# Sequence Variation in a Three-Helix Minibinder Against a Phage Baseplate Assembly Protein V

The target is phage baseplate assembly protein V from Pseudomonadota, shown here as a sequence that may be one domain of the full protein. The binder is a minibinder of 84 residues.

Target sequence: MSAAPFFGKYRGTVVNNIDPLQIGRIQAMVPDVAGLIPSSWAMPCVPVAGINMGVFTVPPIGAGVWMEFERGDPDYPIWVGGYWGSAAETPLLAHAVPPGL

Starting binder sequence: SMEAELERLLEEVLAAHRAFMRKKAREASGGGVSEEELAEADEEVERRHRKFARMSRKADKKANPETRAIMLRLVQRLMDAYAQ

Backbone model:
Amino acid sequence: MSAAPFFGKYRGTVVNNIDPLQIGRIQAMVPDVAGLIPSSWAMPCVPVAGINMGVFTVPPIGAGVWMEFERGDPDYPIWVGGYWGSAAETPLLAHAVPPGL
Amino acid sequence: SMEAELERLLEEVLAAHRAFMRKKAREASGGGVSEEELAEADEEVERRHRKFARMSRKADKKANPETRAIMLRLVQRLMDAYAQ
Repeated sequence: MSAAPFFGKYRGTVVNNIDPLQIGRIQAMVPDVAGLIPSSWAMPCVPVAGINMGVFTVPPIGAGVWMEFERGDPDYPIWVGGYWGSAAETPLLAHAVPPGL
Repeated sequence: SMEAELERLLEEVLAAHRAFMRKKAREASGGGVSEEELAEADEEVERRHRKFARMSRKADKKANPETRAIMLRLVQRLMDAYAQ
């Protein structure tokens, strides 16, 4: 295709996490790539996967996710991790003890 | 127009999605729909979605406020369909 490739990580927001194929796919808004249009189904990049083995987690609607694209092609997104947009979004337990105690 | 083309492409996505949802409903009622049939129907939705997305990226580069408002309405229709 003649369009410029999208290499590296892009911020996304989960808009659909009910994957009909049940393999951990999500759809996300990725403004820097697709503006307001949700992505196609993004394959998960998990720490480990094999037959009946691996880490299976699905981010909730509205969660921040890091997006990459197979060979830079925006038609083939991958979600590769999560991020929090603010301290308010982080787990409360992470802040229960001051640093250094 | 660019807006008319986007609406036409969105209708193609919605039609593919309705066909997928009909197969999914049949599978849920024991109607003999295989995993392969559902995957094929999902892939058709994916193909139409990608086509719509490619045109939307072109439109977004040229968007004025009025065009952006139209695009937001189209996105809402798509999101509503996918939520069901």

The site on the target combines loops with short stretches of strand. Its loop residues include P20, L21, R25, L36, I37, P38, S39, S40, W41, P74, D75 and Y76, while V15, N16 and Q27 lie in strands. The surface is therefore mixed: greasy and proline-rich in places, with a positive charge at R25 and a negative one at D75.

Three binder helices cover it. In helix 1, F20 rests against target P20. Helix 2 carries most of the polar contacts: D42 pairs with target R25, E46 and H49 engage the P38–W41 stretch, and R50, R54 and R57 gather around target D75. Helix 3 contributes L72, V75, L78, M79 and Y82, which lie against L36, I37, P38, V15 and Q27 of the target.

Structures and outcomes alike are computed, and no experiment has tested them. Each variant below is compared with the parent sequence, meaning the best design up to that point.

## 1. R50F

The substitution R50F, in helix 2, is far inferior by the score, and the parent sequence stands. In the parent, R50 hydrogen-bonds to the backbone of target D75 and lies against D75 and Y76. The model gives F50 no dependable placement, so its contacts cannot be read. Phenylalanine has neither the charge nor the hydrogen-bonding groups of arginine, which probably matters beside an aspartate.

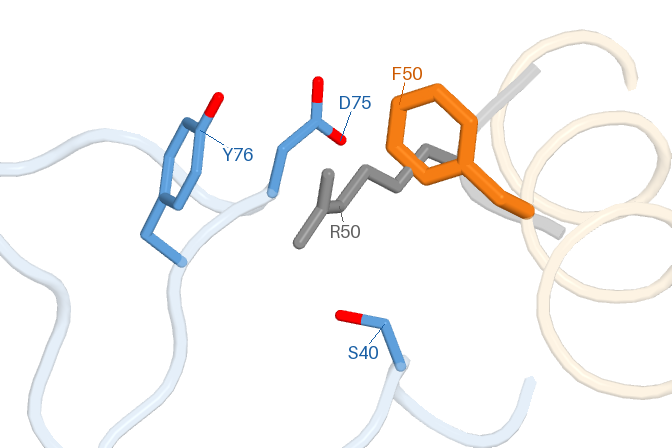
Close-up of R50F with target residues S40, D75 and Y76; the old side chain is gray, the new one orange and the target blue. Dashes in these pictures mark polar contacts in a single prediction; the description keeps to bonds found in a majority of the models.

## 2. Y82V

In helix 3, Y82V is predicted to be deleterious, and the parent sequence is kept. Y82 lies against target Q27 before the change; afterwards the modelled position of V82 is too uncertain to interpret. Valine is smaller and lacks both the aromatic ring and the hydroxyl, a likely handicap next to a polar glutamine.

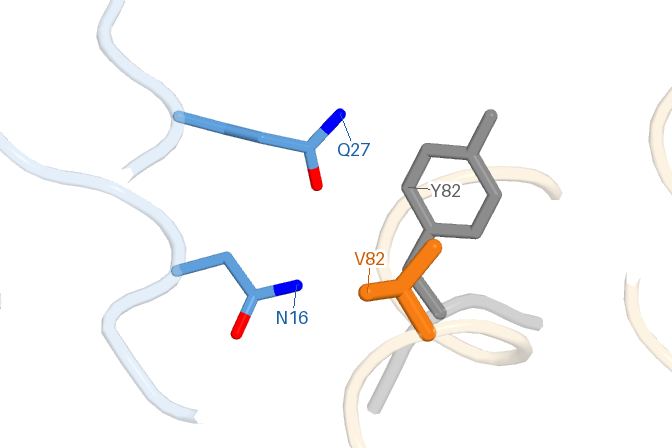
Close-up of Y82V with target residues N16 and Q27.

## 3. L78I

The substitution L78I, also in helix 3, is expected to hurt, so the parent sequence remains in place. L78 sits against target P38, whereas I78 has no reliable modelled pose. The two side chains are equally greasy and differ only in branching, which suggests that shape counts here.

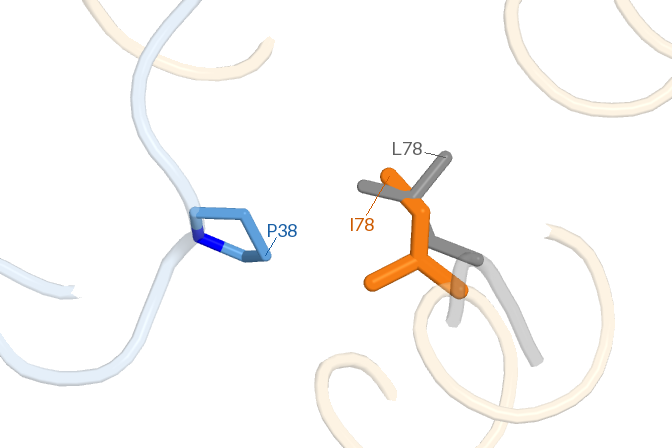
Close-up of L78I with target residue P38.

## 4. L72D

The L72D variant is predicted to be neutral, and the parent sequence is retained. L72, in helix 3, covers target L36; D72 keeps only marginal contact with it. Replacing a greasy side chain with a charged one would normally be costly against leucine, and the contacts do not explain why the model sees so little difference.

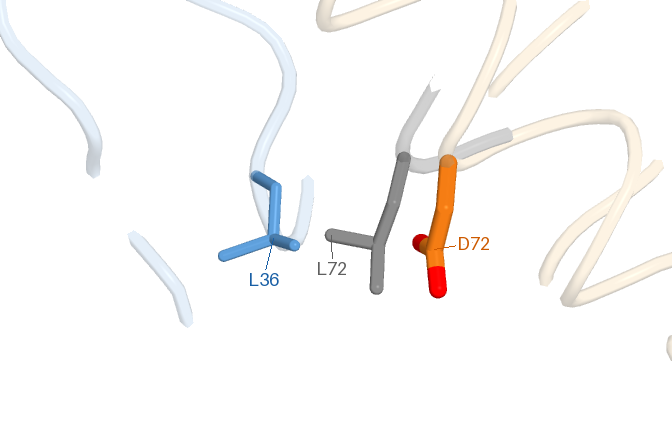
Close-up of L72D with target residue L36.

## 5. E46W

With E46W, in helix 2, predicted binding is much weaker, and the parent sequence does not change. E46 touches target S40 and W41 and hydrogen-bonds to W41, including its backbone. W46 cannot be placed with confidence. Tryptophan is far bulkier and gives up the carboxylate, so both size and lost polarity may contribute.

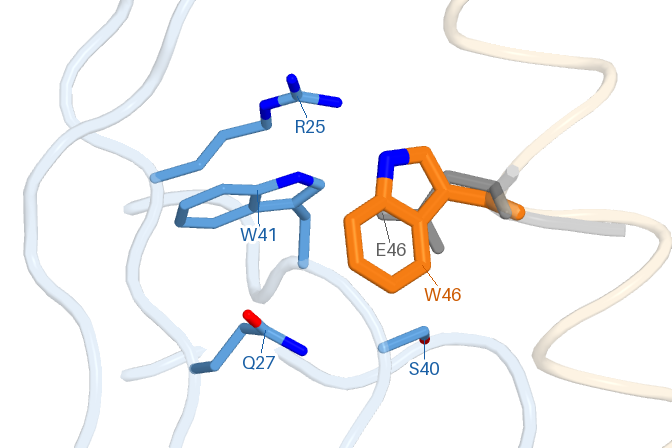
Close-up of E46W with target residues R25, Q27, S40 and W41.

## 6. R54Y

The modelled interaction gets weaker with R54Y, in helix 2, and the parent sequence carries on. R54 forms a salt bridge with target D75. The pose of Y54 is not trustworthy enough to show what replaces it, but tyrosine carries no positive charge to offer the aspartate, which is the likeliest reason for the loss.

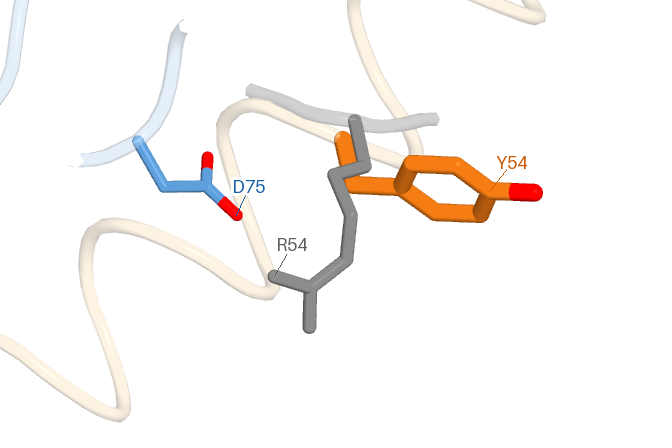
Close-up of R54Y with target residue D75.

## 7. H49Y

The H49Y variant is superior by the score, and it becomes the new parent sequence. Position 49, in helix 2, faces target P38, S39 and S40. Histidine hydrogen-bonds to the backbone of P38 and S39; tyrosine keeps the bond to P38 and touches the same three residues. Elsewhere, binder K24 gains a hydrogen bond to the backbone of target P20. Tyrosine's larger aromatic surface, still with a polar hydroxyl, plausibly suits this proline and serine stretch.

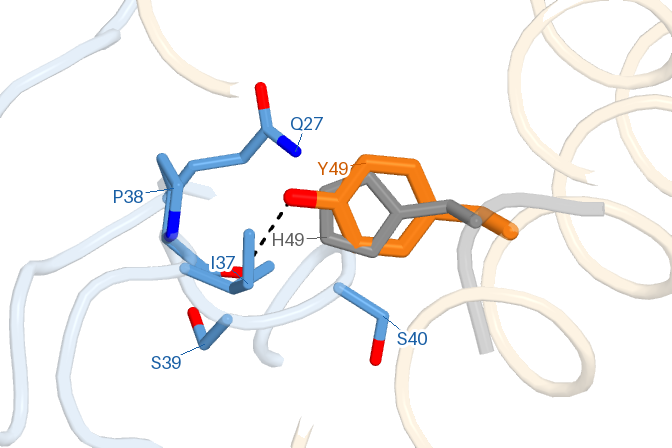
Close-up of H49Y with target residues Q27, I37, P38, S39 and S40.

## 8. Y49T + R57W

Combining Y49T and R57W, both in helix 2, is expected to hurt badly, and the parent sequence with Y49 is kept. Y49 covers P38, S39 and S40 of the target, while R57 touches A34 and P74 and forms a salt bridge with D75. Neither new side chain has a dependable pose. Threonine is smaller than tyrosine and tryptophan lacks arginine's charge, but the pairing does not show which change costs more.

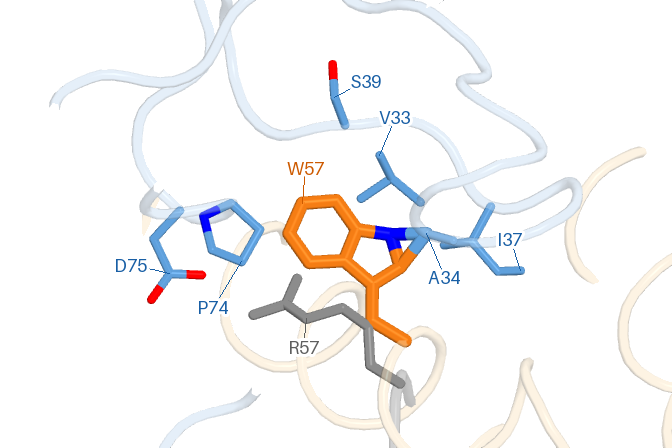
Close-up of R57W with target residues V33, A34, I37, S39, P74 and D75.

## 9. F20V

The substitution F20V, in helix 1, makes the predicted binding much stronger, and the parent sequence now carries V20 as well as Y49. Both phenylalanine and valine rest against target P20. Around the new residue, K24 also comes to lie against P20; in helix 3, Y82 gains contact with target N16 and a hydrogen bond to Q27. A smaller greasy side chain seems sufficient at this proline, though the contacts do not reveal how the change reaches Y82.

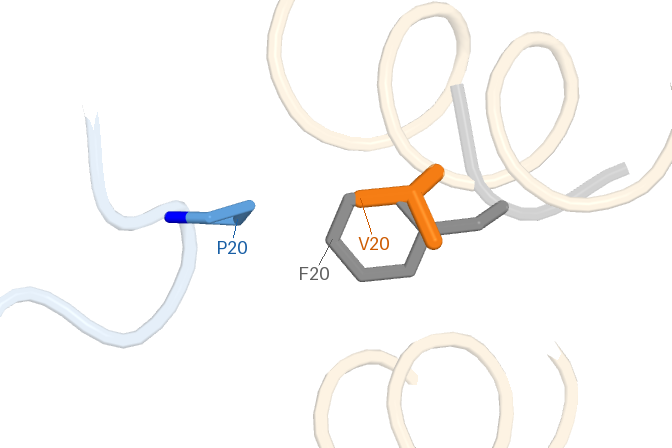
Close-up of F20V with target residue P20.

## 10. Y82F

The Y82F variant is far inferior by the score, leaving the parent sequence as it was. Y82 touches target N16 and Q27 and hydrogen-bonds to Q27; F82 retains only the contact with Q27. New contacts appear elsewhere, a salt bridge from E46 to target R25 and a touch of R54 on D75, yet they do not rescue the prediction. Since the two residues differ only by a hydroxyl, its loss is the probable cause.

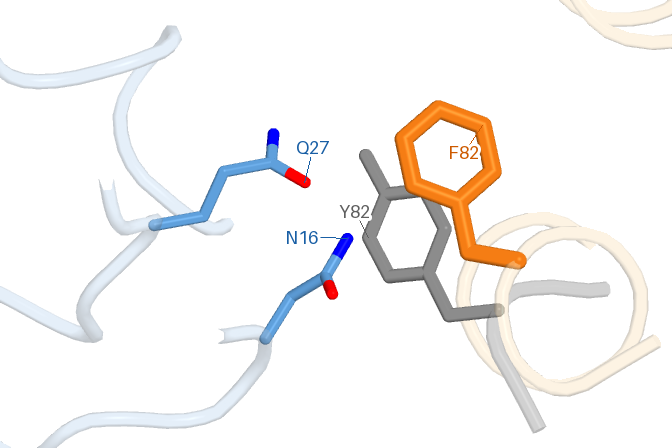
Close-up of Y82F with target residues N16 and Q27.

## 11. Y49Q

Y49Q, in helix 2, is predicted to be strongly deleterious, and Y49 stays in the parent sequence. Tyrosine lies over target P38, S39 and S40 and hydrogen-bonds to the backbone of P38. Glutamine has no confidently modelled position. It is polar but not aromatic, which suggests that hydrogen-bonding capacity alone does not satisfy this site.

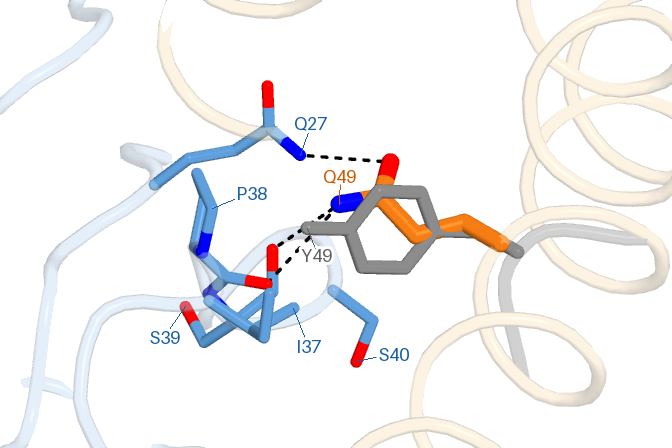
Close-up of Y49Q with target residues Q27, I37, P38, S39 and S40.

## 12. R54L + R57A

Together, R54L and R57A make the modelled interaction much weaker, so the parent sequence keeps both arginines. Each forms a salt bridge with target D75, and R57 also touches P74. The replacements cannot be placed reliably. Both are uncharged, so the double change removes two positive charges near the aspartate; how the cost divides between them is unknown.

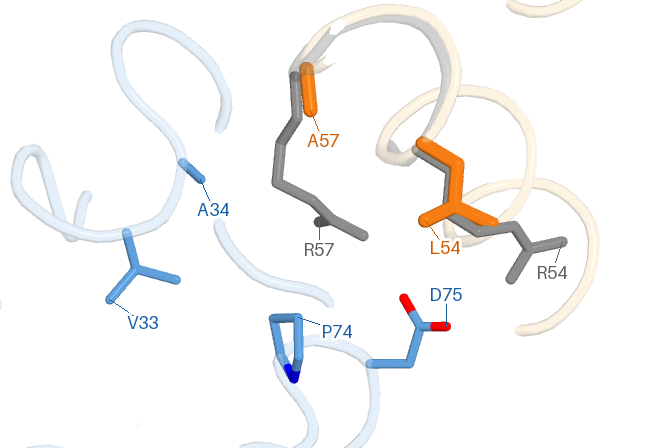
Close-up of R57A and R54L, with the variant laid onto the parent design's pose and target residues V33, A34, P74 and D75.

## 13. L78M

The L78M variant is predicted to bind less well than the parent sequence, which is carried forward unaltered. Leucine and methionine both rest against target P38. Elsewhere in helix 3, however, V75 loses its contact with L36, and Y82 loses N16 and its hydrogen bond to Q27. Methionine is longer and more flexible, and may fit less neatly than leucine.

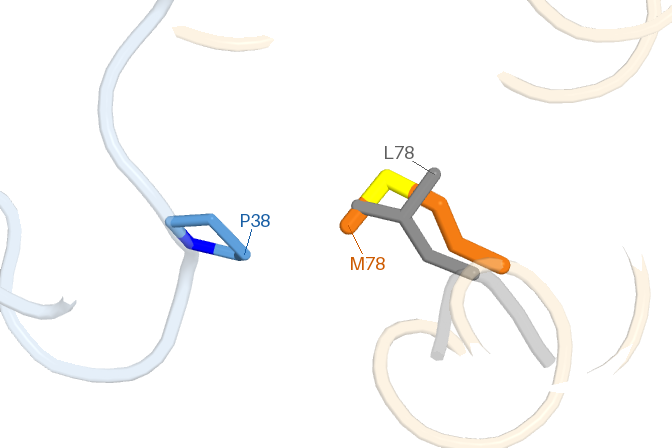
Close-up of L78M with target residue P38.

## 14. R50A

R50A, in helix 2, is expected to hurt severely, and the parent sequence holds. R50 hydrogen-bonds to the backbone of target D75 and covers D75 and Y76; A50 is left with a slight brush against D75. E46 gains a salt bridge with R25 and M71 a contact with I37, without compensating. Alanine is probably too short and too inert to do arginine's work.

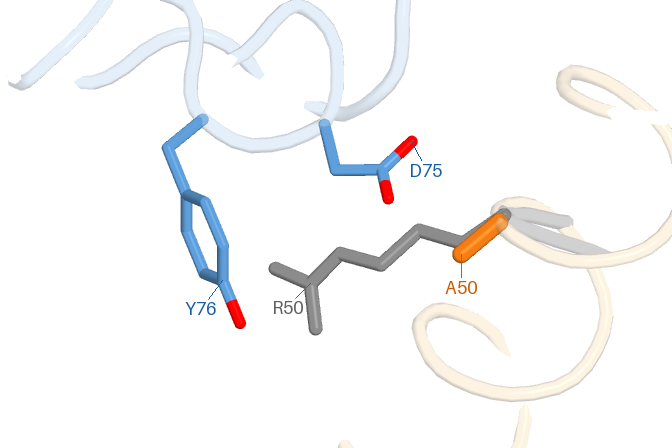
Close-up of R50A with target residues D75 and Y76.

## 15. H17Y + E46Q

The pair H17Y, in helix 1, and E46Q, in helix 2, is predicted to be beneficial, and both substitutions enter the parent sequence. H17 has no steady target contact, whereas Y17 lies against W41. Residue 46 touches W41 before and after. V45 and Y49 also reach W41, while K24 loses its hydrogen bond to the backbone of P20. Added aromatic surface beside a tryptophan is a plausible benefit, but the two changes cannot be credited separately.

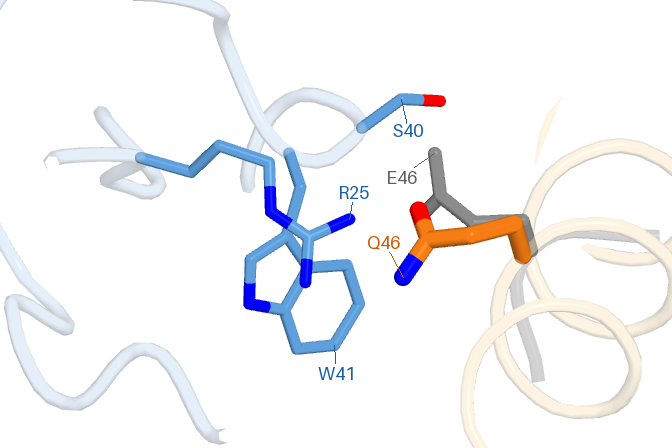
Close-up of E46Q with target residues R25, S40 and W41.

## 16. M71W

With M71W, in helix 3, predicted binding is far weaker, and the parent sequence is maintained. M71 makes only fleeting contact with target L36 and I37; W71 sits firmly against I37. R57 gains A34 and Y82 gains W41, but R68 loses L36. The extra contacts do not account for the poor result; tryptophan's bulk may carry a cost that they do not show.

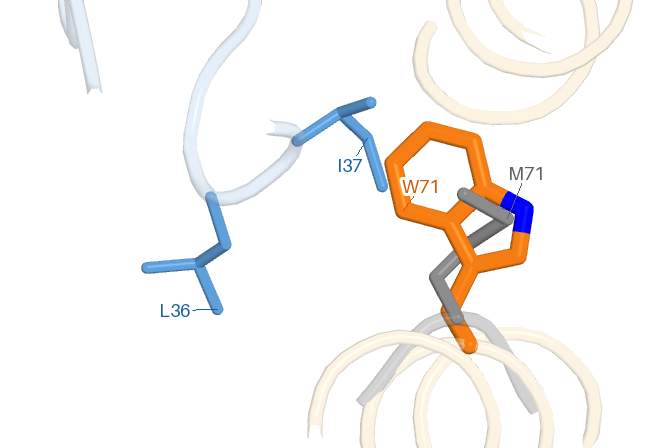
Close-up of M71W with target residues L36 and I37.

## 17. D42T

The substitution D42T, in helix 2, is far inferior by the score, and the parent sequence keeps D42. Aspartate forms a salt bridge with target R25 and touches L21. Threonine touches P20 and L21 but has no charge to pair with R25. Q46 gains S40 and a hydrogen bond to the backbone of W41, and R57 gains A34, while K24 loses its hydrogen bond to Q22, R68 loses L36 and M79 loses P38. The missing charge is the simplest explanation.

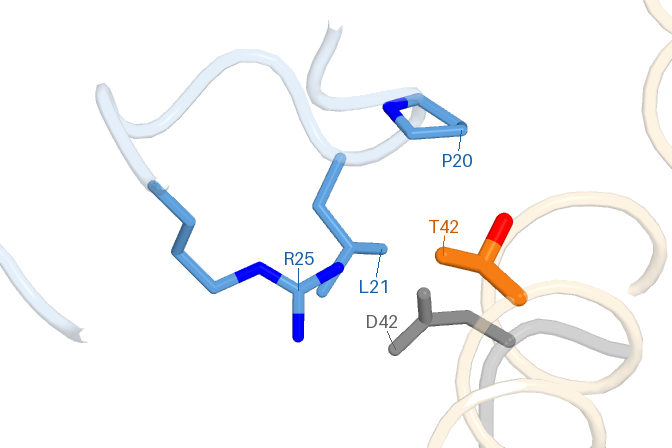
Close-up of D42T with target residues P20, L21 and R25.

## The final design

The best design overall is the parent sequence left after D42T. It carries H17Y, F20V, E46Q and H49Y, and its predicted binding is much stronger than that of the starting design.

Final binder sequence: SMEAELERLLEEVLAAYRAVMRKKAREASGGGVSEEELAEADEEVQRRYRKFARMSRKADKKANPETRAIMLRLVQRLMDAYAQ

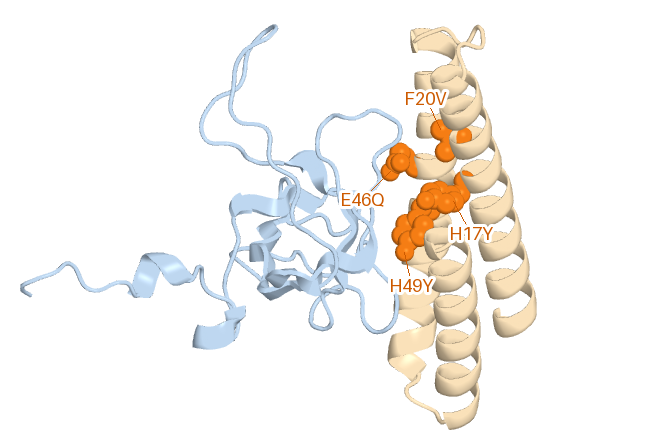
The whole final complex, with the target pale blue, the binder pale orange and the side chains that differ from the start shown as orange spheres.

## What this target wants from a binder

The predictions favor matching charge at the two ends of the site. Near target D75, arginine is preferred at position 50, where both phenylalanine and alanine fare far worse. Arginine also looks right at 54, where tyrosine is inferior. Position 57 probably wants the same, but it was changed only alongside other residues. Near target R25, an aspartate at 42 is favored over threonine.

Between these charges, the P38–W41 stretch appears to want an aromatic side chain that can also hydrogen-bond. Tyrosine at 49 outranks histidine and glutamine; threonine fails there only in combination. Tyrosine at 17 and glutamine at 46 are favored as a pair, with their separate merits unresolved.

On the greasier parts, fit seems to matter more than bulk. Valine is preferred to phenylalanine at 20, against target P20, and leucine to isoleucine or methionine at 78, against P38. Position 82 calls for tyrosine, ring and hydroxyl together, beside N16 and Q27. Position 72 appears permissive, since aspartate there is neutral.

What to avoid, on these predictions, is losing charge beside D75 or R25, and placing tryptophan at 46 or 71. New contacts elsewhere are also a poor guide by themselves: several variants gain them and are still predicted to bind less well.